# Mutating a minibinder against the molybdopterin synthase sulfur carrier subunit

The target is the molybdopterin synthase sulfur carrier subunit from Euwallacea.

Target sequence: MVVKVKLLLFARARELAGKSVDTLILPDALSCHNLLEIIVKQYSLQQIKSNILISVNQDLCHIEDHLSLSEGDEVAIIPPLSGG

Starting binder: DEEELEEFIAYLEHVLRILQNAKSNEDKERLIKRLAKLFAEYEDSDDEAYQYMLEVLAYVAEAIKGEDEEEIEEDFAYLIDQLEEFIEELKELQ

Structure prediction before any mutation:
């Protein structure tokens, strides 16, 4: 039903969230699109939503992919690194 | 600024790992274009390493569209090596 994943937030995502690492409870089955929506809402990342790449265990996640998450999986939020 | 350099290095290292794991040419191209965009923001820098890295990224991004698979693998491997060297040079500044 739900799993705890490790969340890594880089660049502007780190700045907006105020943290570089977190633990997040997620459904163990969801689309990459839904994963993006959950994270954007929880960490207030609307400003950068359209430019975020997501990886799961260092594999790039495509918006239409259906994910099967396991306890301890690593999710990385990778926005563009732009000047501030 | 040490914090900005540390963030830049961590970002590049993570993108490098994802790039090394990329399975499709579409994913490789997407990641390479993201990096090229990033390095283009430093276009006015007189730092030759930044300019060279941008040239390599732009070259490989175009090569992936038109080369055969063996040439793509060679160009991609070269890009990986250059990015690794660039990151190591940044770490020496810390």
């Amino acid at each position: 039903m739900v799993v705890k994943v490790k969340l890594l937030l880089f660049a502007r995502a780190r700045e907006l969230a105020g943290k570089s690492v977190d633990t997040l409870i997620l459904p163990d089955a969801l689309s990459c699109h839904n994963l993006l929506e959950i994270i954007v809402k929880q960490y207030s990342l609307q400003q950068i939503k359209s430019n975020i790449l997501i990886s799961v265990n260092q594999d790039l996640c495509h918006i239409e992919d259906h994910l099967s998450l396991s306890e301890g999986d690593e999710v990385a939020i990778i926005p563009p690194l732009s000047g501030g | 600024d040490e914090e900005e350099l540390e963030e830049f290095i961590a970002y590049l290292e993570h993108v490098l790992r994802i790039l090394q794991n990329a399975k499709s040419n579409e994913d490789k191209e997407r990641l390479i274009k993201r990096l090229a965009k990033l390095f283009a923001e430093y276009e006015d820098s007189d730092d030759e390493a930044y300019q060279y890295m941008l040239e390599v990224l732009a070259y490989v991004a175009e090569a992936i569209k038109g080369e055969d698979e063996e040439e793509i693998e060679e160009d991609f491997a070269y890009l990986i090596d250059q990015l690794e060297e660039f990151i190591e040079e940044l770490k020496e500044l810390q």

The structures and binding effects described here, however plausible, are computed rather than measured.

## 1. Glu7, Tyr11 and Ile18

With alanine in place of Glu7, asparagine in place of Tyr11 and valine in place of Ile18, all on helix 1, the binder ranks worse than the starting design, our initial reference.

In the reference, Glu7 forms a salt bridge with target Arg14. Tyr11 lies against target Phe10, Ile78 and Leu81 and hydrogen-bonds to the Pro79 backbone, while Ile18 rests on target Ser55, Gln58 and Leu60. The mutant cannot be placed reliably, but its shorter side chains presumably sacrifice both charge pairing and nonpolar burial.

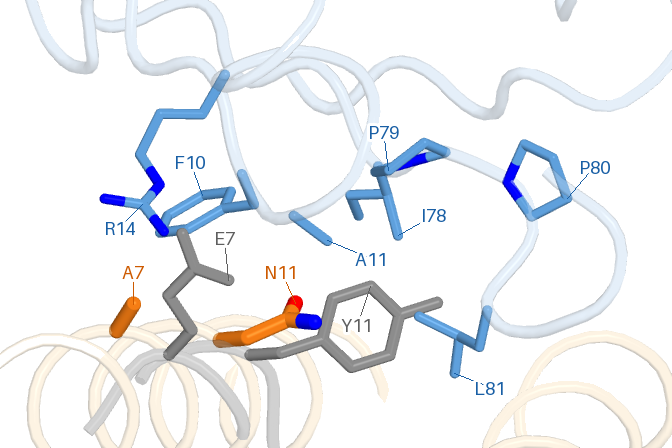
Asparagine in place of Tyr11 and alanine in place of Glu7, with old side chains gray, new ones orange and target residues, including Phe10, Arg14 and Ile78, blue. Each close-up shows one of several predicted models, with close polar atoms joined by dashes; the text goes by what most predictions agree on, which may be fewer bonds.

## 2. Glu7 and Tyr11

Tryptophan in place of Glu7 and arginine in place of Tyr11 send computed binding sharply down. No dependable pose emerges. The pair removes the acidic partner of target Arg14 and puts a positive charge where an aromatic ring covers nonpolar surface; either could be costly.

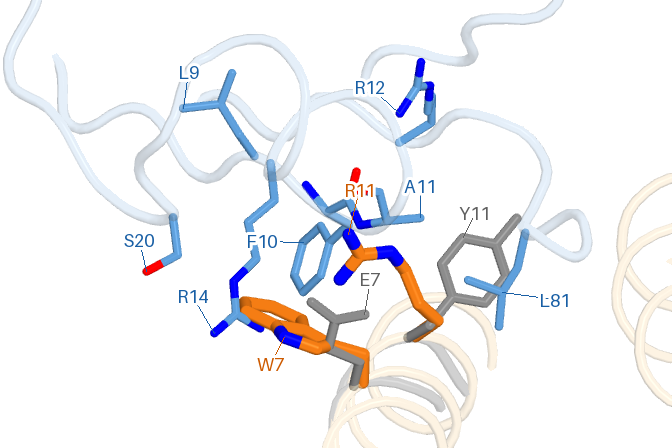
Arginine in place of Tyr11 and tryptophan in place of Glu7, overlaid on the reference pose near target Phe10, Arg14 and Leu81.

## 3. Glu7 and Ile18

A mutant with aspartate in place of Glu7 and tyrosine in place of Ile18 ranks far worse. Its placement is uncertain. Aspartate keeps the charge but may fall short of target Arg14, and tyrosine may be too bulky for the space beside target Ser55 and Leu60.

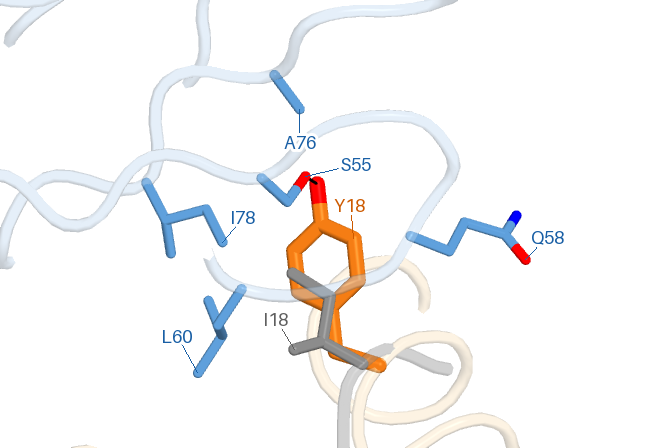
Tyrosine in place of Ile18, beside target Ser55, Gln58 and Leu60.

## 4. Ile18 and Arg30

With arginine in place of Ile18 and tryptophan in place of Arg30, computed binding goes down steeply. Arg30, on helix 2, only grazes target Leu53, Leu60 and His62 in the reference. That makes the exchange of well-packed Ile18 for a long, charged residue the likelier culprit, though neither mutation is isolated and the mutant's pose is unreliable.

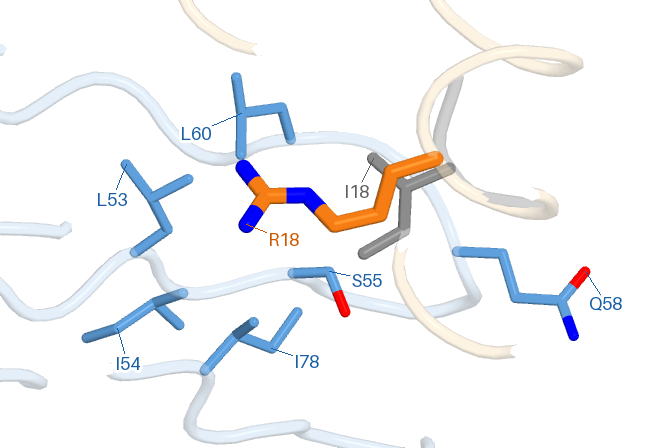
Arginine in place of Ile18, superimposed on the reference pose with target Ser55, Gln58 and Leu60.

## 5. Arg34

Lysine in place of Arg34, on helix 2, ranks worse. The arginine hydrogen-bonds to the target backbone at Asn51 and Ile78 and leans on Leu53 and Pro80; with lysine, the binder has no well-defined placement. Since the charge is unchanged, the important feature is probably the broad guanidinium group, which can bridge separate backbone carbonyls.

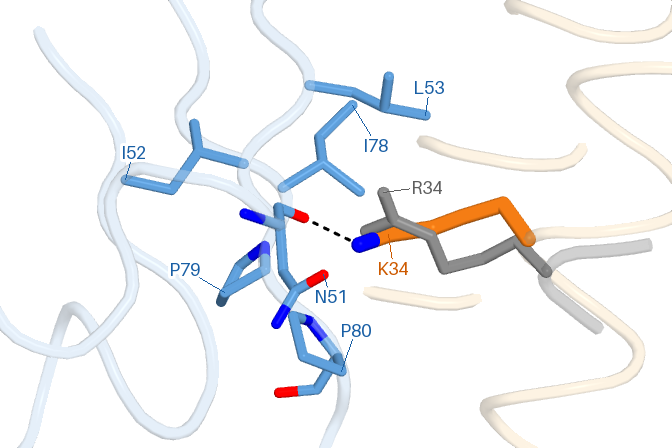
Lysine in place of Arg34, among target Asn51, Leu53, Ile78 and Pro80.

## 6. Arg34 and Gln82

Combining lysine in place of Arg34 with glutamate in place of Gln82 takes computed binding down. Gln82, on helix 4, has no lasting contact with the target. The pose is again uncertain, and losing the arginine could account for the result.

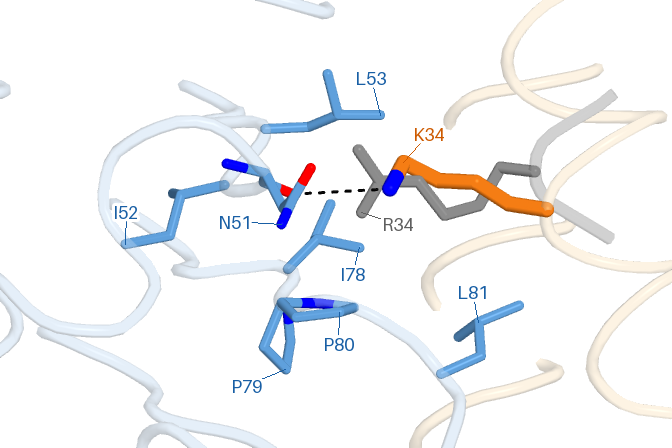
Lysine in place of Arg34, with target Asn51, Ile78 and Pro79.

## 7. Asp27, Arg34 and Leu38

Here helix 2 carries glutamate in place of Asp27, lysine in place of Arg34 and alanine in place of Leu38, and the mutant ranks far worse. In the reference, Asp27 sits against target Leu60 and His62, hydrogen-bonding to the histidine, while Leu38 meets target Leu81. There is no trustworthy new pose, but disturbing these flanking contacts plausibly compounds the loss of Arg34.

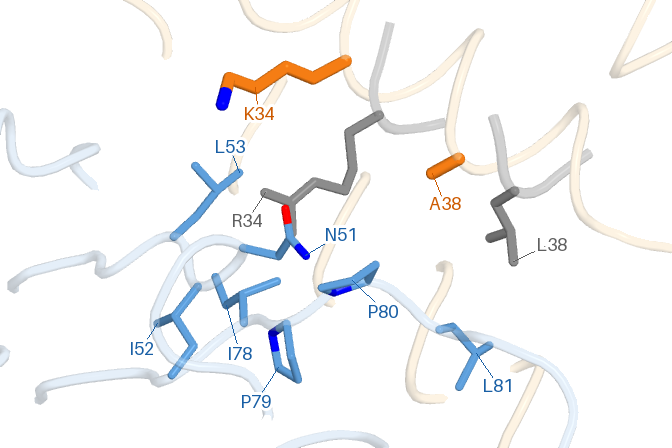
Lysine in place of Arg34 and alanine in place of Leu38, overlaid on the reference pose near target Asn51, Pro80 and Leu81.

## 8. Arg17, Asp27 and Arg34

Lysine in place of Arg17, leucine in place of Asp27 and lysine in place of Arg34 bring computed binding far down. Arg17, on helix 1, normally rests against target Gln58. The mutant cannot be positioned with confidence, but leucine is unable to reproduce the aspartate's hydrogen bond to target His62, which may add to the cost at position 34.

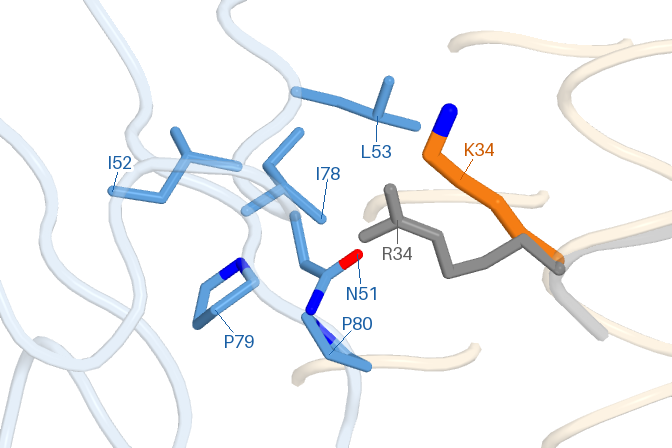
Lysine in place of Arg34, laid over the reference pose beside target Asn51, Leu53 and Ile78.

## 9. Lys65, Asp75 and Phe76

With aspartate in place of Lys65, glutamate in place of Asp75 and histidine in place of Phe76, computed binding goes up, and this mutant becomes the reference. Position 65 is on helix 3 and the others are on helix 4. None engages the target steadily before or after, so their contacts do not explain the gain.

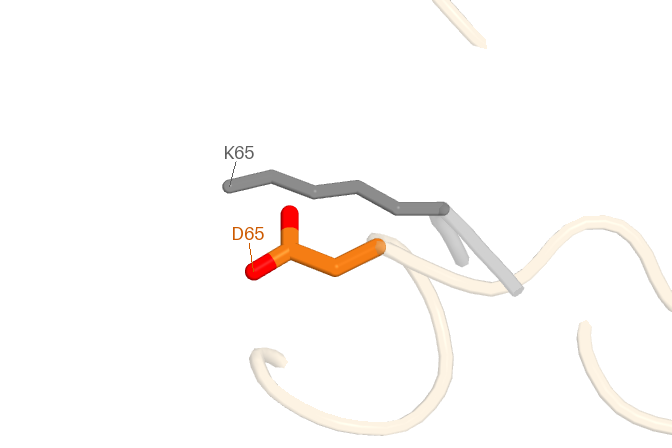
Aspartate in place of Lys65, with no target residue near enough to show.

## 10. Tyr42

Lysine in place of Tyr42 ranks worse than the new reference. Neither residue at this loop position holds onto the target, yet the interface shifts. Binder Arg30 gains packing and a hydrogen bond with target His62, and binder Leu38 reaches target Leu53. Meanwhile Asp27 leaves target Leu60, and Arg34 loses its bonds to the target backbone at Asn51 and Ile78. Those losses seem to outweigh the gains.

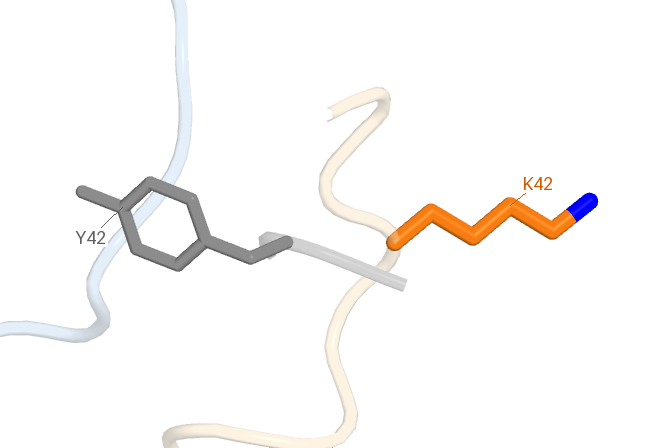
Lysine in place of Tyr42, with the reference binder overlaid on the new pose and no target residue in range.

## 11. Phe8 and Ile18

Threonine in place of Phe8 and valine in place of Ile18 move computed binding down. On helix 1, Phe8 touches target Leu81, a contact threonine does not maintain. Val18 keeps target Gln58 and Leu60 but lets go of Ser55. Both smaller residues thin the packing, which probably explains the drop.

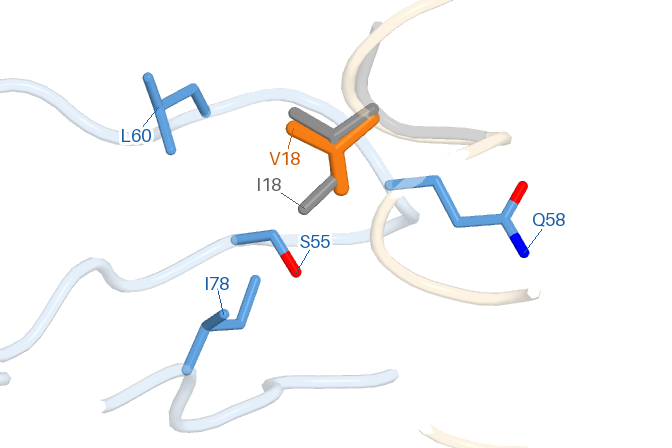
Valine in place of Ile18, facing target Ser55, Gln58 and Leu60.

## 12. Glu7, Tyr11 and Glu41

The mutant with glutamine in place of Glu7, aspartate in place of Tyr11 and aspartate in place of Glu41 ranks far worse. In this reference, Tyr11 also contacts target Ala11, and loop residue Glu41 hydrogen-bonds to the backbone of target Gly83. The new pose is unresolved. A carboxylate facing Tyr11's nonpolar patch is a likely liability, as is losing the salt bridge to target Arg14.

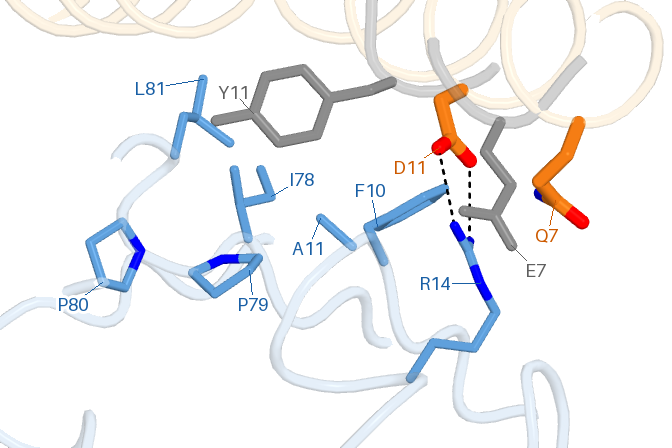
Aspartate in place of Tyr11 and glutamine in place of Glu7, near target Phe10, Arg14 and Leu81.

## 13. Lys37

With glutamate in place of Lys37, on helix 2, computed binding goes down. Neither side chain makes a persistent target contact, and binder Arg30 gains a hydrogen bond to target His62. The contacts leave the cost of this charge reversal unexplained.

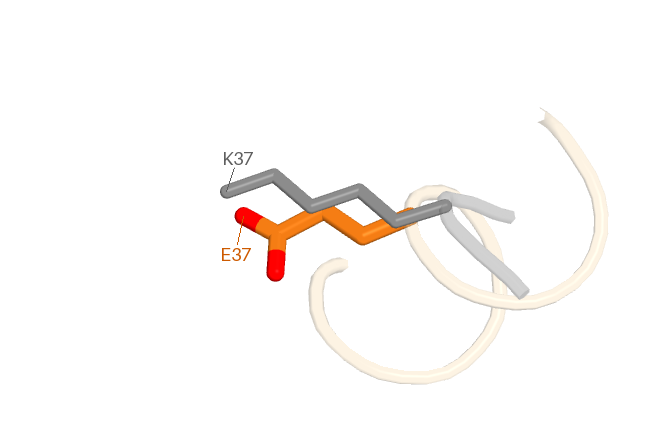
Glutamate in place of Lys37, with no target residue close enough to appear.

## 14. Glu7, Ile18 and Glu41

Leucine in place of Glu7, phenylalanine in place of Ile18 and tyrosine in place of Glu41 give a mutant that ranks far worse. It has no reliable placement. The carboxylates that meet target Arg14 and Gly83 are gone, and a ring at position 18 may crowd target Gln58 and Leu60.

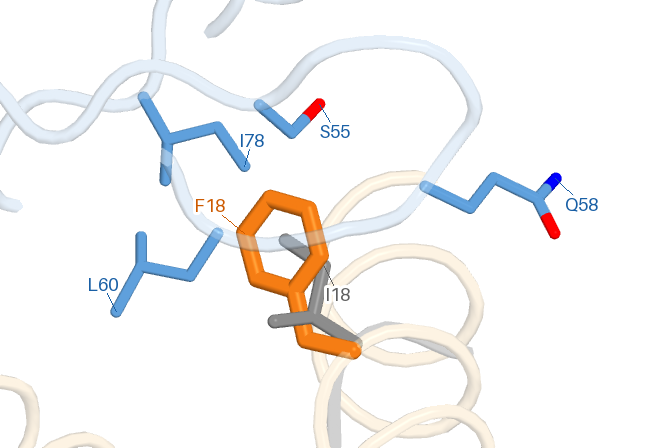
Phenylalanine in place of Ile18, next to target Ser55, Gln58 and Leu60.

## 15. Tyr11, Val15 and Asn21

When helix 1 takes methionine in place of Tyr11, tryptophan in place of Val15 and isoleucine in place of Asn21, computed binding goes down heavily. In the reference, Val15 just brushes target Ile78 and Asn21 hydrogen-bonds to the backbone of target Gln58. The mutant's geometry is uncertain, but tryptophan may not fit, and the other new side chains cannot donate hydrogen bonds to the target backbone.

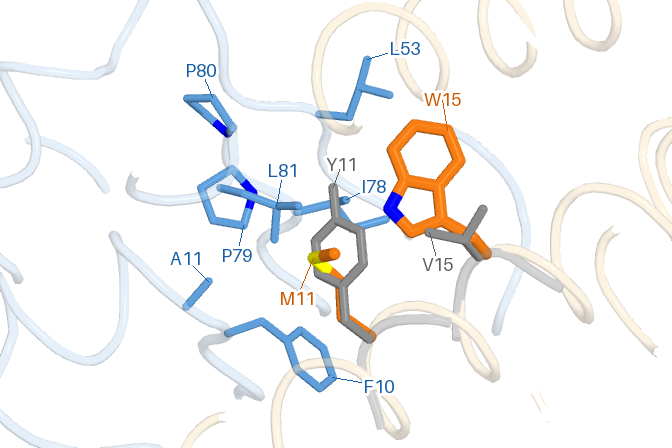
Methionine in place of Tyr11 and tryptophan in place of Val15, with target Phe10, Ile78 and Pro79.

## 16. His14 and Glu41

With glutamine in place of His14 and proline in place of Glu41, the mutant ranks better and is carried forward as the reference. On helix 1, Gln14 preserves the histidine's packing against target Phe10, Ala76 and Ile78 but lacks its hydrogen bond to Ser55. Pro41 gives up the bond to target Gly83.

Lost hydrogen bonds do not explain a gain. Proline may stiffen the loop, or glutamine may fit more easily, but their effects cannot be separated.

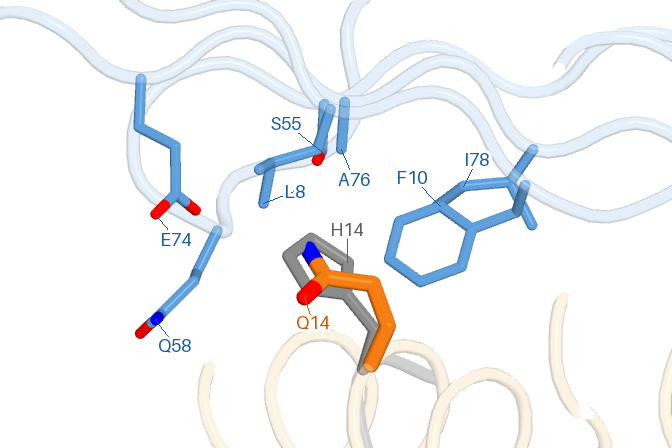
Glutamine in place of His14, near target Phe10, Ser55, Ala76 and Ile78.

## 17. Arg17

Lysine in place of Arg17 sends computed binding up, giving a new reference. Lysine only skims target Gln58, where arginine makes fuller contact, while binder Asn21, one turn along, gains a hydrogen bond to target Asp59. The slimmer side chain may let Asn21 settle against that loop. This also suggests that mutant 8 suffers from its other mutations, although its background differs.

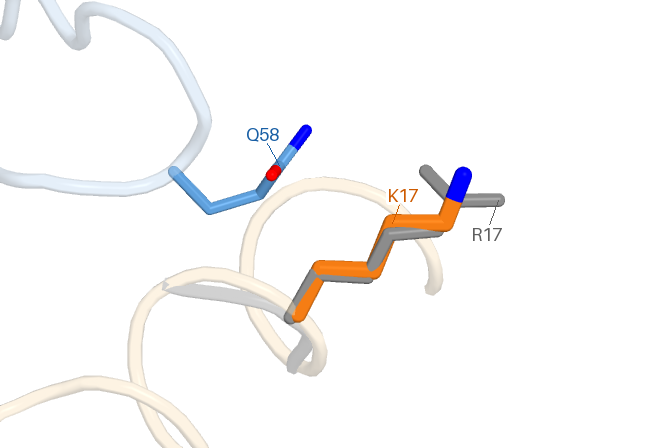
Lysine in place of Arg17, beside target Gln58.

## 18. Gln14, Arg34 and Lys37

Methionine in place of Gln14, lysine in place of Arg34 and glutamate in place of Lys37 together rank worse. Met14 retains target Phe10 and Ala76 but loses Ile78. Lys34 keeps the reference's hydrogen bonds to the target backbone at Asn51 and Pro79, but not at Ile78; it stays against Leu53 and trades packing with Pro80 for Ile78 and Pro79. Glu37 scarcely reaches target Pro80.

Elsewhere, binder Tyr11 and Ile18 gain packing against target Pro79 and Ile78 respectively, while Phe8 loses target Leu81. The mutations at 34 and 37 each rank worse alone in earlier references, making them the likelier causes.

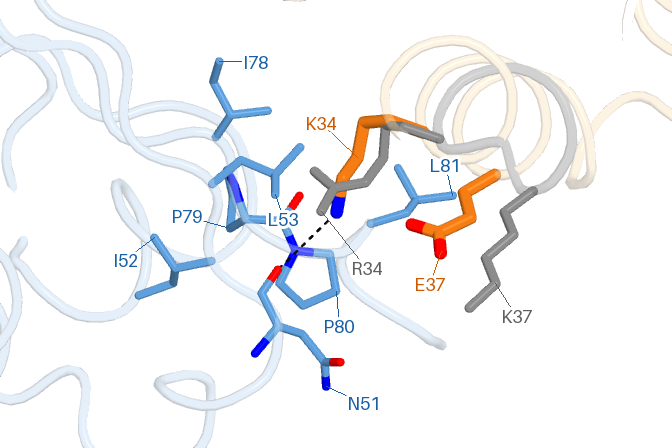
Lysine in place of Arg34 and glutamate in place of Lys37, with target Asn51, Ile78, Pro79 and Pro80.

## 19. Gln14

Methionine in place of Gln14 leaves computed binding about level, and the reference stands. Methionine covers the same target residues, Phe10, Ala76 and Ile78, although binder Asn21 loses its bond to target Asp59. Position 14 appears to depend more on filling space than on polarity.

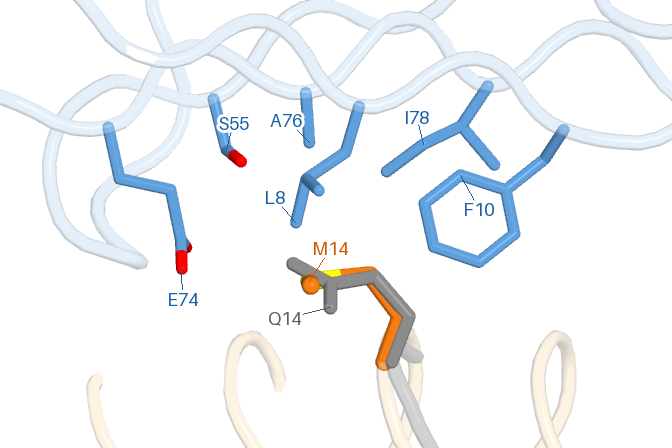
Methionine in place of Gln14, beside target Phe10, Ala76 and Ile78.

## The final design and what the target wants

The best design is mutant 17, which ranks far better than the start and has a confidently predicted interface. It carries glutamine in place of His14, lysine in place of Arg17, proline in place of Glu41, aspartate in place of Lys65, glutamate in place of Asp75 and histidine in place of Phe76.

Final binder: DEEELEEFIAYLEQVLKILQNAKSNEDKERLIKRLAKLFAPYEDSDDEAYQYMLEVLAYVAEAIDGEDEEEIEEEHAYLIDQLEEFIEELKELQ

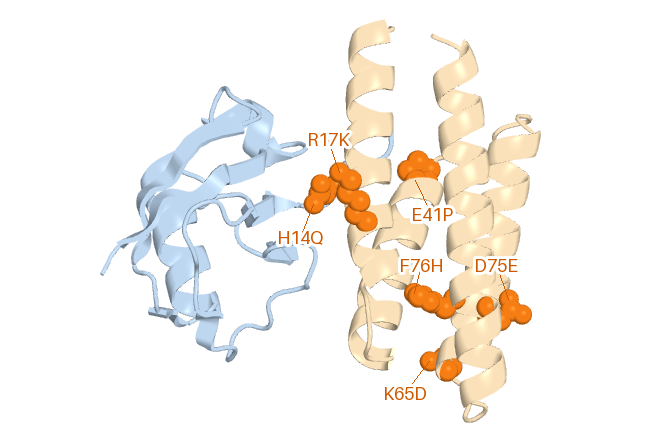
The final complex, with the target pale blue, the binder pale orange and side chains that differ from the start as orange spheres.

The predictions favor a binder whose first two helices cover nonpolar surface and hydrogen-bond to exposed target backbone. The clearest preference is for arginine over lysine at position 34, bridging the target backbone at Asn51, Ile78 and Pro79. Tyr11 offers both a ring and a hydrogen bond, and Ile18 a medium-sized branched side chain. Binder Phe8 and Leu38 cover target Leu81, and binder Leu31 meets target Leu60. Among the polar residues, Glu7 pairs with target Arg14, Asn21 with target Gln58 and Asp59, and Asp27 with target His62. Apart from Arg34, support for these residues comes only from modelled contacts and combined mutations.

The predictions also favor lysine over arginine at 17 and accept a flexible, uncharged glutamine or methionine at 14. They disfavor glutamate at 37, lysine at 42, and combinations that strip the ring from 11 or put a smaller, aromatic or charged residue at 18. Positions without steady target contacts deserve attention too, since they move computed binding in both directions.